The target, the RCK C-terminal domain of the uncharacterized Rhodopirellula baltica transporter RB4869: LQDTAEPVVDADRERRYVVVTSPEIYGRTLKELRLRSKYGVTIVRVQRHDVEFVPSARTRIEFGDGLVAVGEPDALAKIANAVGH

The starting binder, a nanobody (VHH): QVQLQESGGGLVQPGGSLRLSCAASGFTFSDYLMSWVRQAPGEGREWVSYIRWDDSEIYYADSVKGRFTIARDNVKNTLYLLMDSLKSDDTAVYYCARLAAAGIYRSPSGLKRVWGQGTQVTVSS

Predicted starting complex, target first:
């Protein structure tokens, strides 16, 4: 009855949204960025120009992309500067 | 009540110049990444340029590099696009867009774009 009130997602992983503005990020593929191996963060969706798609390792990140990232809260905070915060 | 109002469009000859303005209200302008986007008749939207909240990062599409200049005035809450050496291919409706503030968001609404109504630029001899 209270399954949605329990933050089980917080115990496993959380979901966050961020826009790409850093030249260290745009122009590179997800494989090149290695966000999972470096931070334990997975990009599960990309929002680009009013469309949303599921990326692959070969997907090249563009400036202005909205990333839907999943990972531990601390890991998500660490990538904020890397993605253009 | 977030509003973006573009102005400065018009009819201009090839090789001419225009300055577009975008007046922003209803939000803290200086916190946001801002952009110009254009849409030619029968085509999709084309990203033109962006400028970070603190001017530390400016980017131009290859099609406009060297000809267009984006600028912002965070005191007047106004975004500009200075267009020089205009070509017929630049004919489009130009939109001011608010993209996102700095930060990581818990909700997809943090990535929601806000658009103005657009201003028409027509380059024709």
């Amino acid at each position: 009855l209270q399954d949605t009130a329990e933050p089980v997602v917080d115990a496993d992983r959380e979901r966050r949204y961020v826009v790409v503005t850093s030249p260290e990020i745009y122009g590179r593929t997800l494989k090149e960025l290695r966000l999972r191996s470096k931070y334990g963060v997975t990009i599960v969706r990309v929002q680009r120009h009013d469309v949303e798609f599921v990326p692959s390792a070969r997907t090249r990140i563009e400036f202005g992309d909205g990333l839907v990232a999943v990972g531990e809260p601390d890991a998500l905070a660490k990538i904020a500067n890397a993605v253009g915060h | 009540q977030v509003q973006l109002q573009e102005s400065g469009g018009g009819l201009v000859q090839p090789g001419g110049s225009l300055r577009l303005s975008c007046a922003a209200s209803g939000f803290t302008f200086s916190d946001y990444l801002m952009s110009w986007v254009r849409q030619a008749p029968g085509e999709g939207r084309e990203w033109v340029s962006y400028i970070r909240w603190d001017d530390s990062e400016i980017y131009y599409a290859d099609s406009v590099k060297g000809r267009f200049t984006i600028a912002r005035d965070n005191v007047k809450n106004t975004l500009y696009l200075l267009m020089d050496s205009l070509k017929s291919d630049d004919t489009a409706v130009y939109y001011c867009a608010r993209l996102a503030a700095a930060g990581i968001y818990r909700s997809p609404s943090g990535l929601k774009r806000v658009w103005g109504q657009g201003t028409q630029v027509t380059v024709s001899s």

The site spanned several target strands and their neighboring loops. The binder's CDR3 lay along the strand from target R16 to V19, with binder Y105 hydrogen-bonded backbone to backbone with target Y17. CDR1 and CDR2 met the target loops bearing Y26 and F63, while the binder's framework residues W47 and R45 reached target H49 and D50, respectively. Residues are numbered sequentially along each chain, not by an antibody scheme. All structures and outcomes here were computed, not measured in an assay.

## Variant 1: R52->K/G103->K

Relative to the starting design, predicted binding deteriorated with R52->K/G103->K. Binder R52 had only grazed target T21 and H85, and binder G103 had lightly touched target Y17 and V18. The variant had no reliable pose, so its contacts could not explain the loss. Lysine may have been hard to accommodate in place of a CDR3 glycine, but either edit could have been responsible.

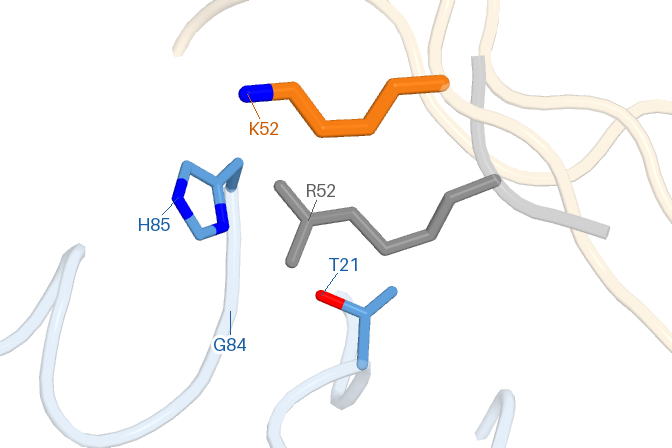
R52->K beside target T21, G84 and H85, with the old side chain in gray, the new one in orange and target residues in blue. The close-ups each come from a single predicted structure, whose polar contacts are dashed; some don't hold up in repeat predictions, and the text doesn't count them.

## Variant 2: Y105->Q/R113->F

The modelled interaction of the Y105->Q/R113->F variant gained greatly in strength over the start. Binder Q105 kept both the packing and the backbone hydrogen bond with target Y17, neither of which required an aromatic ring. Binder R113 had rested against target H49 and bonded to the backbone of G64, whereas F113 lay against target D50.

In CDR2, binder R52 gained hydrogen bonds to target T21 and the G84 backbone, and binder W53 met target V19. This suggested better seating of the whole binder, though neither edit could be credited alone. Both were carried forward.

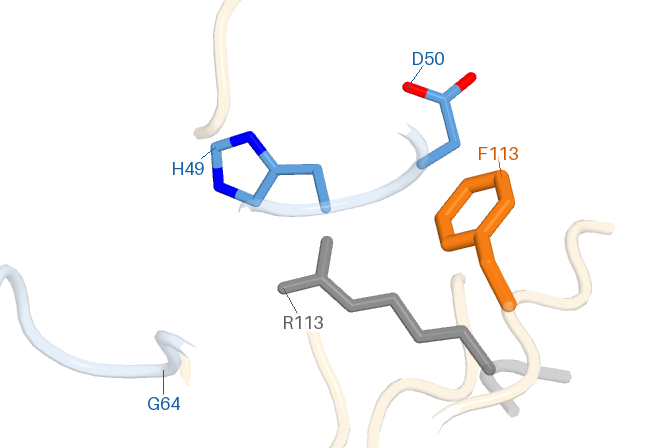
R113->F beside target H49, D50 and G64.

## Variant 3: D55->G/A102->R/F113->I

Predicted binding with D55->G/A102->R/F113->I improved on variant 2. Binder position 55 had no consistent target contact before or after, position 102 still only brushed target H85, and I113 took over the packing against target D50. Binder G103 lost a backbone hydrogen bond to target H85. These contacts did not account for the gain, but all three edits were kept, and this became the best design so far.

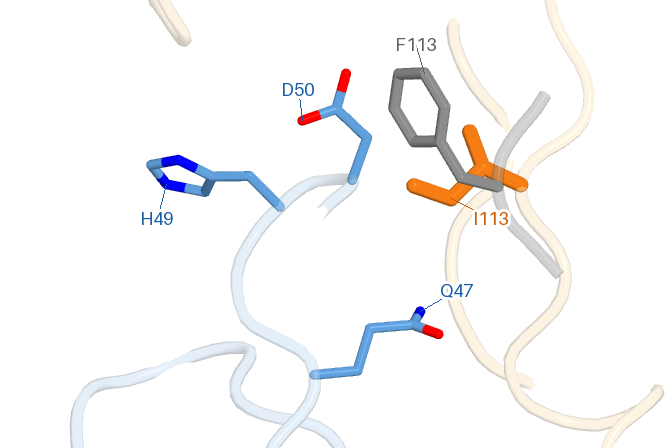
F113->I beside target Q47, H49 and D50.

## Variant 4: L33->V/P108->I

The prediction for L33->V/P108->I was much worse binding than for variant 3. Binder L33 had touched target F63, while the shorter valine touched target V19. Binder I108 stayed against target Y17, as the proline had. Elsewhere, binder W47 lost target D50, and binder R52 lost its hydrogen bond to target T21. Shorter reach at 33 or the loss of proline's restraint on CDR3 may have loosened the fit.

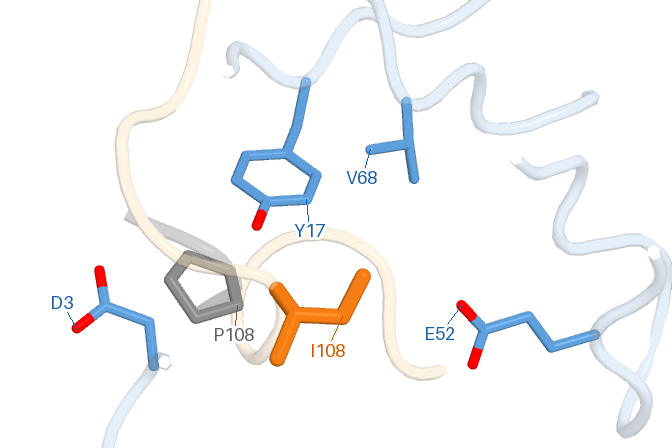
P108->I beside target D3, Y17, E52 and V68.

## Variant 5: W53->D/I104->W

For W53->D/I104->W, the computed change in binding was a large decrease from variant 3. Binder W53 had covered target V19 and T21, where the small, charged aspartate made no lasting contact. Binder I104 had sat among target R16, L76 and A80. Tryptophan also reached target Y17, V18, A69, I79 and V83 and bonded to the L76 backbone, but the pose shifted and binder W47 left target H49 and D50. Broader contact at one position may have come at the expense of the fit elsewhere.

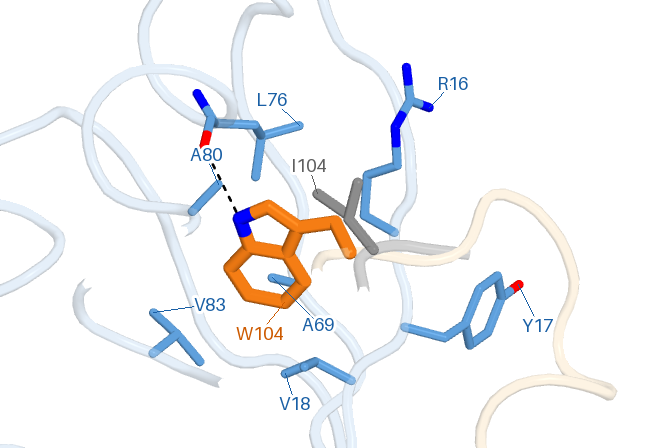
I104->W among target R16, Y17, V18, A69, L76, A80 and V83.

## Variant 6: R52->L/R106->E

Relative to the best design so far, R52->L/R106->E made predicted binding deteriorate sharply. Binder R106 had formed a salt bridge with target E14 while lying near the like charge of target R16; glutamate paired with R16 instead. Binder L52 still touched target T21 and H85, but its side chain could not hydrogen-bond to T21. Binder E57 also lost its contacts with target Y26 and F63, and binder W47 lost target D50. The new charge pair evidently did not offset the accompanying losses.

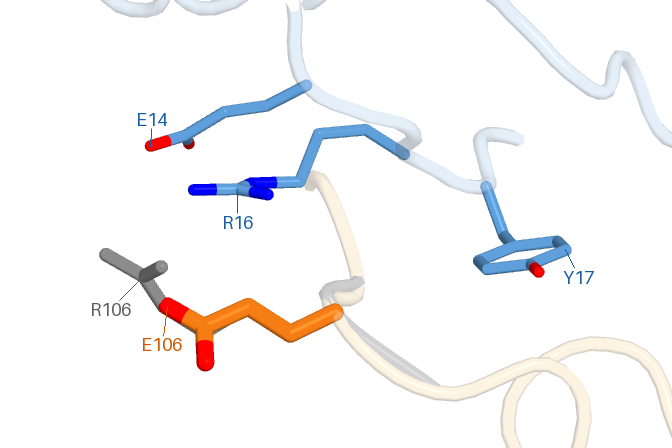
R106->E beside target E14, R16 and Y17.

## Variant 7: L33->Y/I104->A

The modelled interaction of the L33->Y/I104->A variant was far weaker than that of variant 3, and no dependable pose emerged. Tyrosine may have crowded the place where binder L33 met target F63. Alanine may have left too little side chain to reach target R16, L76 and A80.

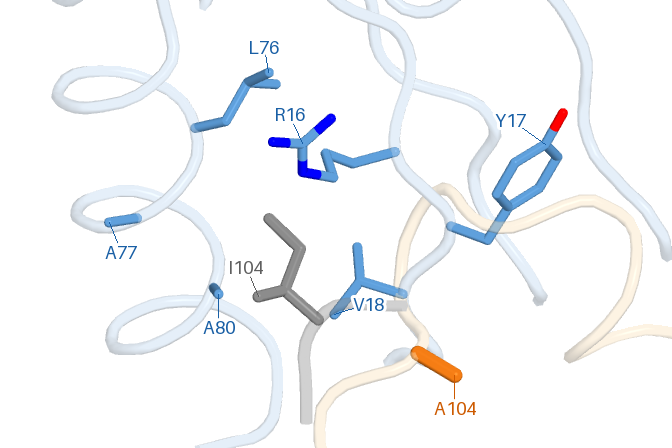
I104->A, laid onto the earlier design's pose, near target R16, V18, L76 and A80.

## Variant 8: E57->Q/G103->L

Predicted binding with E57->Q/G103->L worsened greatly against variant 3, leaving the binder's placement uncertain. Binder E57 had lain against target P23 and F63 and hydrogen-bonded to Y26; glutamine preserved its size but removed its charge. Leucine added bulk where binder G103 had skimmed target Y17, V18 and H85. As in variant 1, the loop may have needed glycine's small size or backbone freedom.

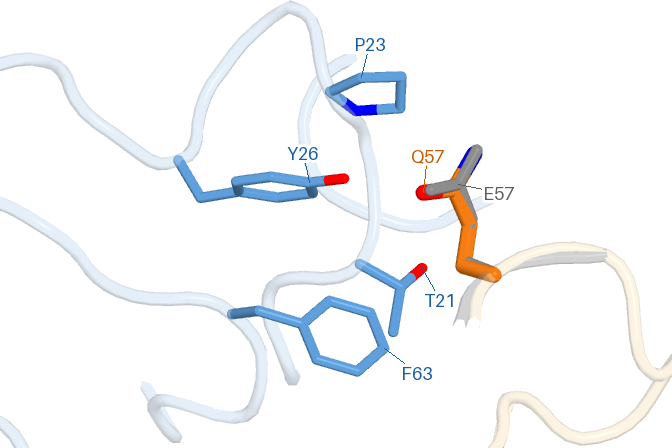
E57->Q, superimposed on the earlier design's pose, near target T21, P23, Y26 and F63.

## Variant 9: E57->L/A100->V

For E57->L/A100->V, the expectation was much worse binding than for variant 3. Leucine could not supply the hydrogen bond from binder E57 to target Y26, and a branched valine may have been too large where binder A100 met target V19. Without a trustworthy pose, both explanations remained inferences.

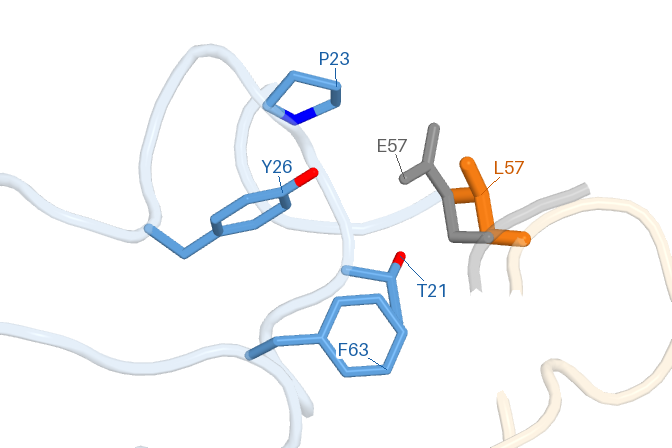
E57->L beside target T21, P23, Y26 and F63.

## Variant 10: I104->F/Q105->F/P108->V

The edits I104->F/Q105->F/P108->V brought a large decrease in computed binding from variant 3, with no settled pose. All three fell in the stretch of CDR3 that followed target R16 and Y17 and reached L76 and A80. Two adjacent aromatic rings and the removal of a proline may have disturbed its backbone pairing with the target strand.

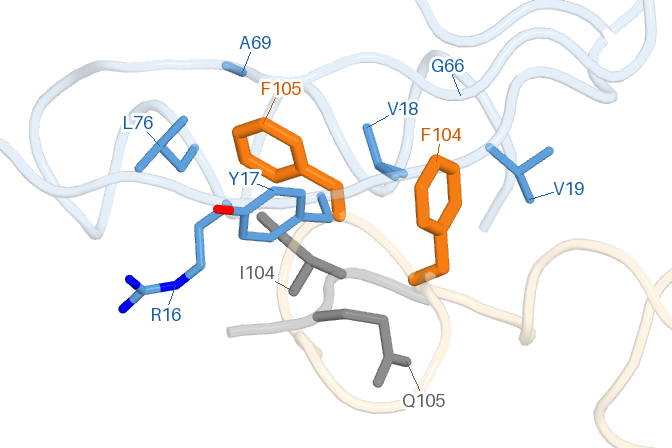
I104->F/Q105->F, laid onto the earlier design's pose, near target R16, Y17, V18, V19 and L76.

## Variant 11: G103->K/Q105->Y

With G103->K/Q105->Y, predicted binding deteriorated steeply relative to variant 3, and the binder could not be placed reliably. Tyrosine at binder position 105 had paired with target Y17 in the starting design, just as glutamine did later. Suspicion therefore fell more on the lysine, since all three variants replacing binder G103 lacked a clear pose, although none changed it alone.

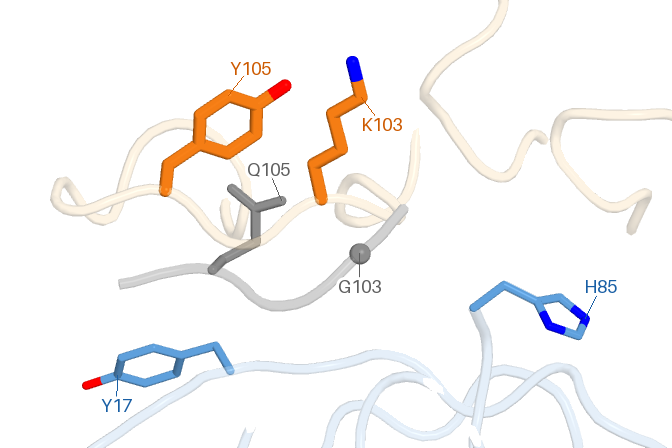
Q105->Y/G103->K, superimposed on the earlier design's pose, near target Y17 and H85.

## Variant 12: L99->I/I113->F

The modelled interaction of the L99->I/I113->F variant gained strength over variant 3. Binder L99 had made no regular target contact, whereas isoleucine just reached target G64. Binder F113 lay against target H49, a plausible partner for an aromatic ring, where I113 had met target D50.

Binder L33 added contacts with target V19 and T21. In exchange, the hydrogen bonds from binder Y50 to target H49 and from binder R52 to target T21 disappeared, as did the packing of binder L111 against target Q47. Better nonpolar packing may have outweighed these losses. Both edits were carried forward into the new best design so far.

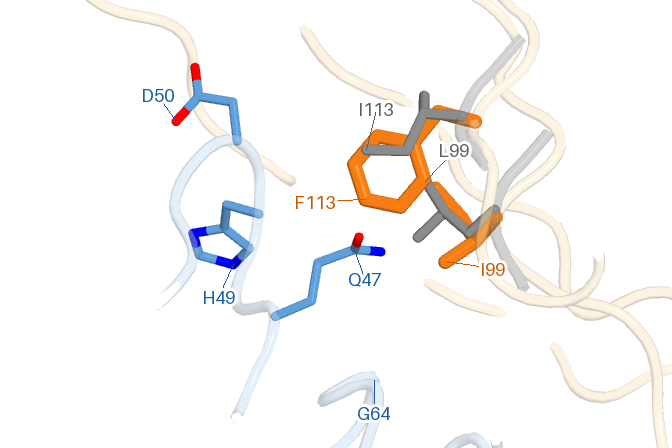
I113->F/L99->I beside target Q47, H49, D50 and G64.

## Variant 13: R52->G/L111->M

The prediction for R52->G/L111->M was far poorer binding than for variant 12, with no credible pose. Glycine removed the side chain with which binder R52 had leaned on target T21. Binder L111 had fitted against target Y17 and G66, its backbone bonded to Q47, and the more flexible methionine may have filled that space less well.

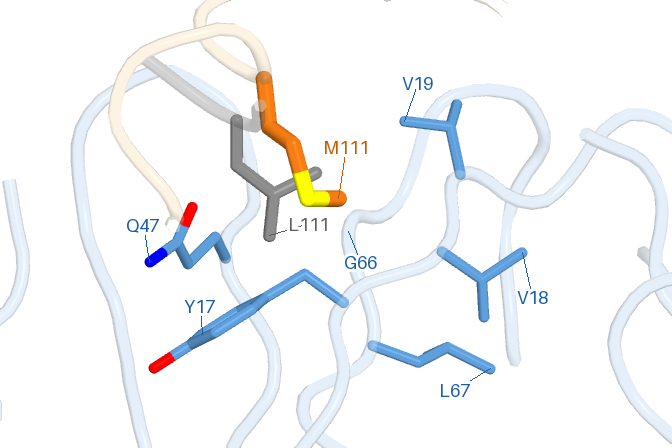
L111->M among target Y17, V18, V19, Q47, G66 and L67.

## Variant 14: L33->N/Y59->F

For L33->N/Y59->F, the computed change in binding was a large decrease from variant 12, and the pose was unresolved. Binder L33 had bridged target V19, T21 and F63, a largely nonpolar patch probably ill suited to asparagine. Binder Y59, which had also touched target F63, lost only its hydroxyl, but a contribution from that edit could not be excluded.

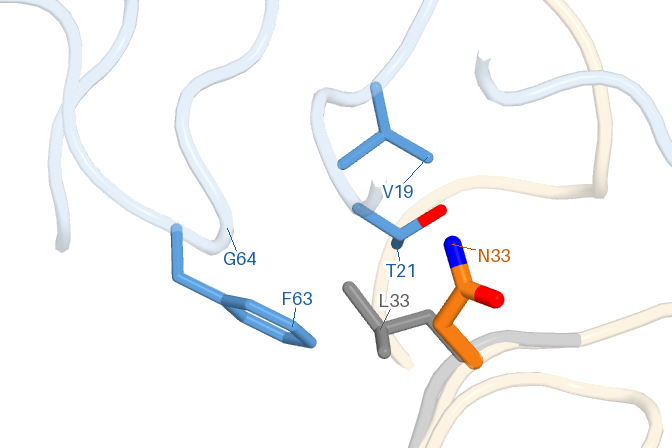
L33->N, laid onto the earlier design's pose, near target V19, T21, F63 and G64.

## Variant 15: Y50->T/W53->H

Relative to variant 12, Y50->T/W53->H caused predicted binding to deteriorate severely. Binder Y50 had covered target F63 and G64, and binder W53 had covered target V19 and T21. No firm pose was available for the smaller replacements, but they presumably buried less of this surface, a reading consistent with the aspartate in variant 5.

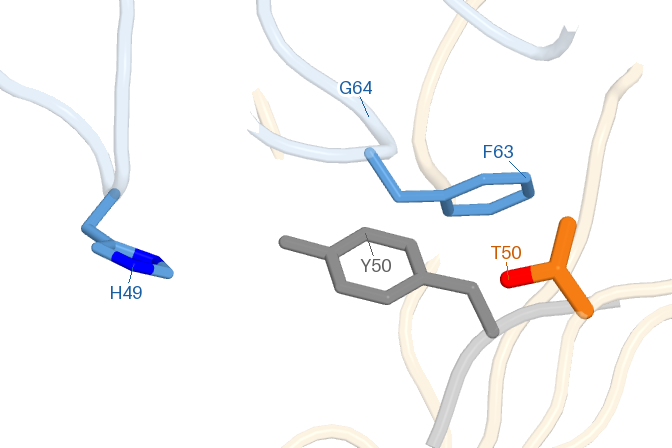
Y50->T beside target H49, F63 and G64.

## Variant 16: R52->H/I104->W

The modelled interaction of the R52->H/I104->W variant lost much strength against variant 12. Binder H52 gave up arginine's contact with target T21 and only grazed H85. Binder W104 made the same extensive contacts as in variant 5. Binder L111 gained target V18 and binder F113 gained target V19 and G64, but binder L33 lost target V19 and F63, and binder W47 lost target D50. The bulky tryptophan may again have displaced other contacts, though both times it came with a CDR2 edit.

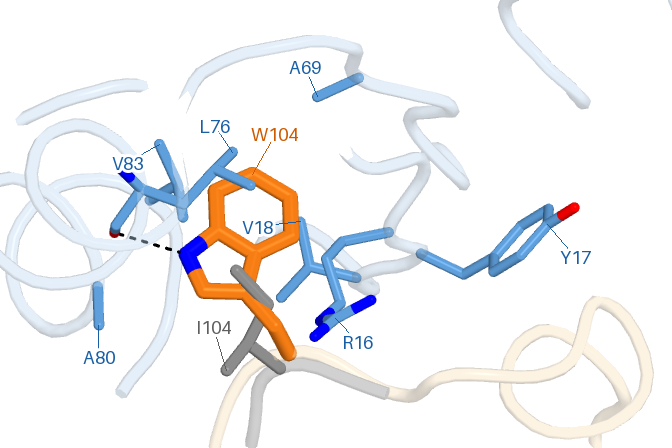
I104->W beside target R16, Y17, V18, A69, L76, A80 and V83.

## The best design and what the target favored

Variant 12 was the best overall, with predicted binding far better than that of the start: QVQLQESGGGLVQPGGSLRLSCAASGFTFSDYLMSWVRQAPGEGREWVSYIRWDGSEIYYADSVKGRFTIARDNVKNTLYLLMDSLKSDDTAVYYCARIAARGIQRSPSGLKFVWGQGTQVTVSS

It differed from the start by D55->G/L99->I/A102->R/Y105->Q/R113->F, and its interface was predicted with confidence.

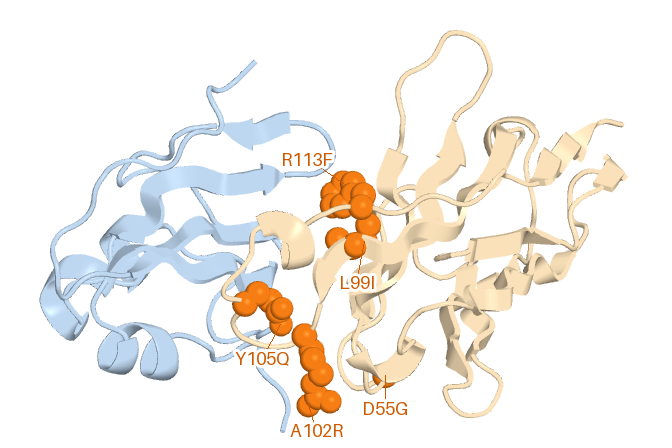
The whole final complex, with the target in pale blue, the binder in pale orange and the side chains that differ from the start as orange spheres.

The predictions favored a CDR3 that followed the target strand closely. Binder Q105 paired its backbone with target Y17, while binder P108 and L111 packed against the same residue. Small side chains were retained at binder A100 and G103, and the medium-sized aliphatic I104 fitted among target R16, L76 and A80. At binder position 113, beside target H49 and D50, the better designs carried a hydrophobic residue, though no variant isolated phenylalanine from isoleucine. Binder W47 and a salt bridge from binder R45 held the same target loop.

Over target V19, T21 and F63, the predictions favored broad nonpolar cover from binder L33 and the aromatic Y50, W53 and Y59, flanked by the long, charged R52 and E57. They disfavored variants that replaced binder L33, R52, E57, G103 or P108, shrank the aromatics at 50 and 53, or made position 104 much larger or smaller. Because every variant combined edits, these preferences remained inferences at any single position. Neither extra contacts nor a new salt bridge improved predicted binding when this cover and its flanking contacts were disrupted.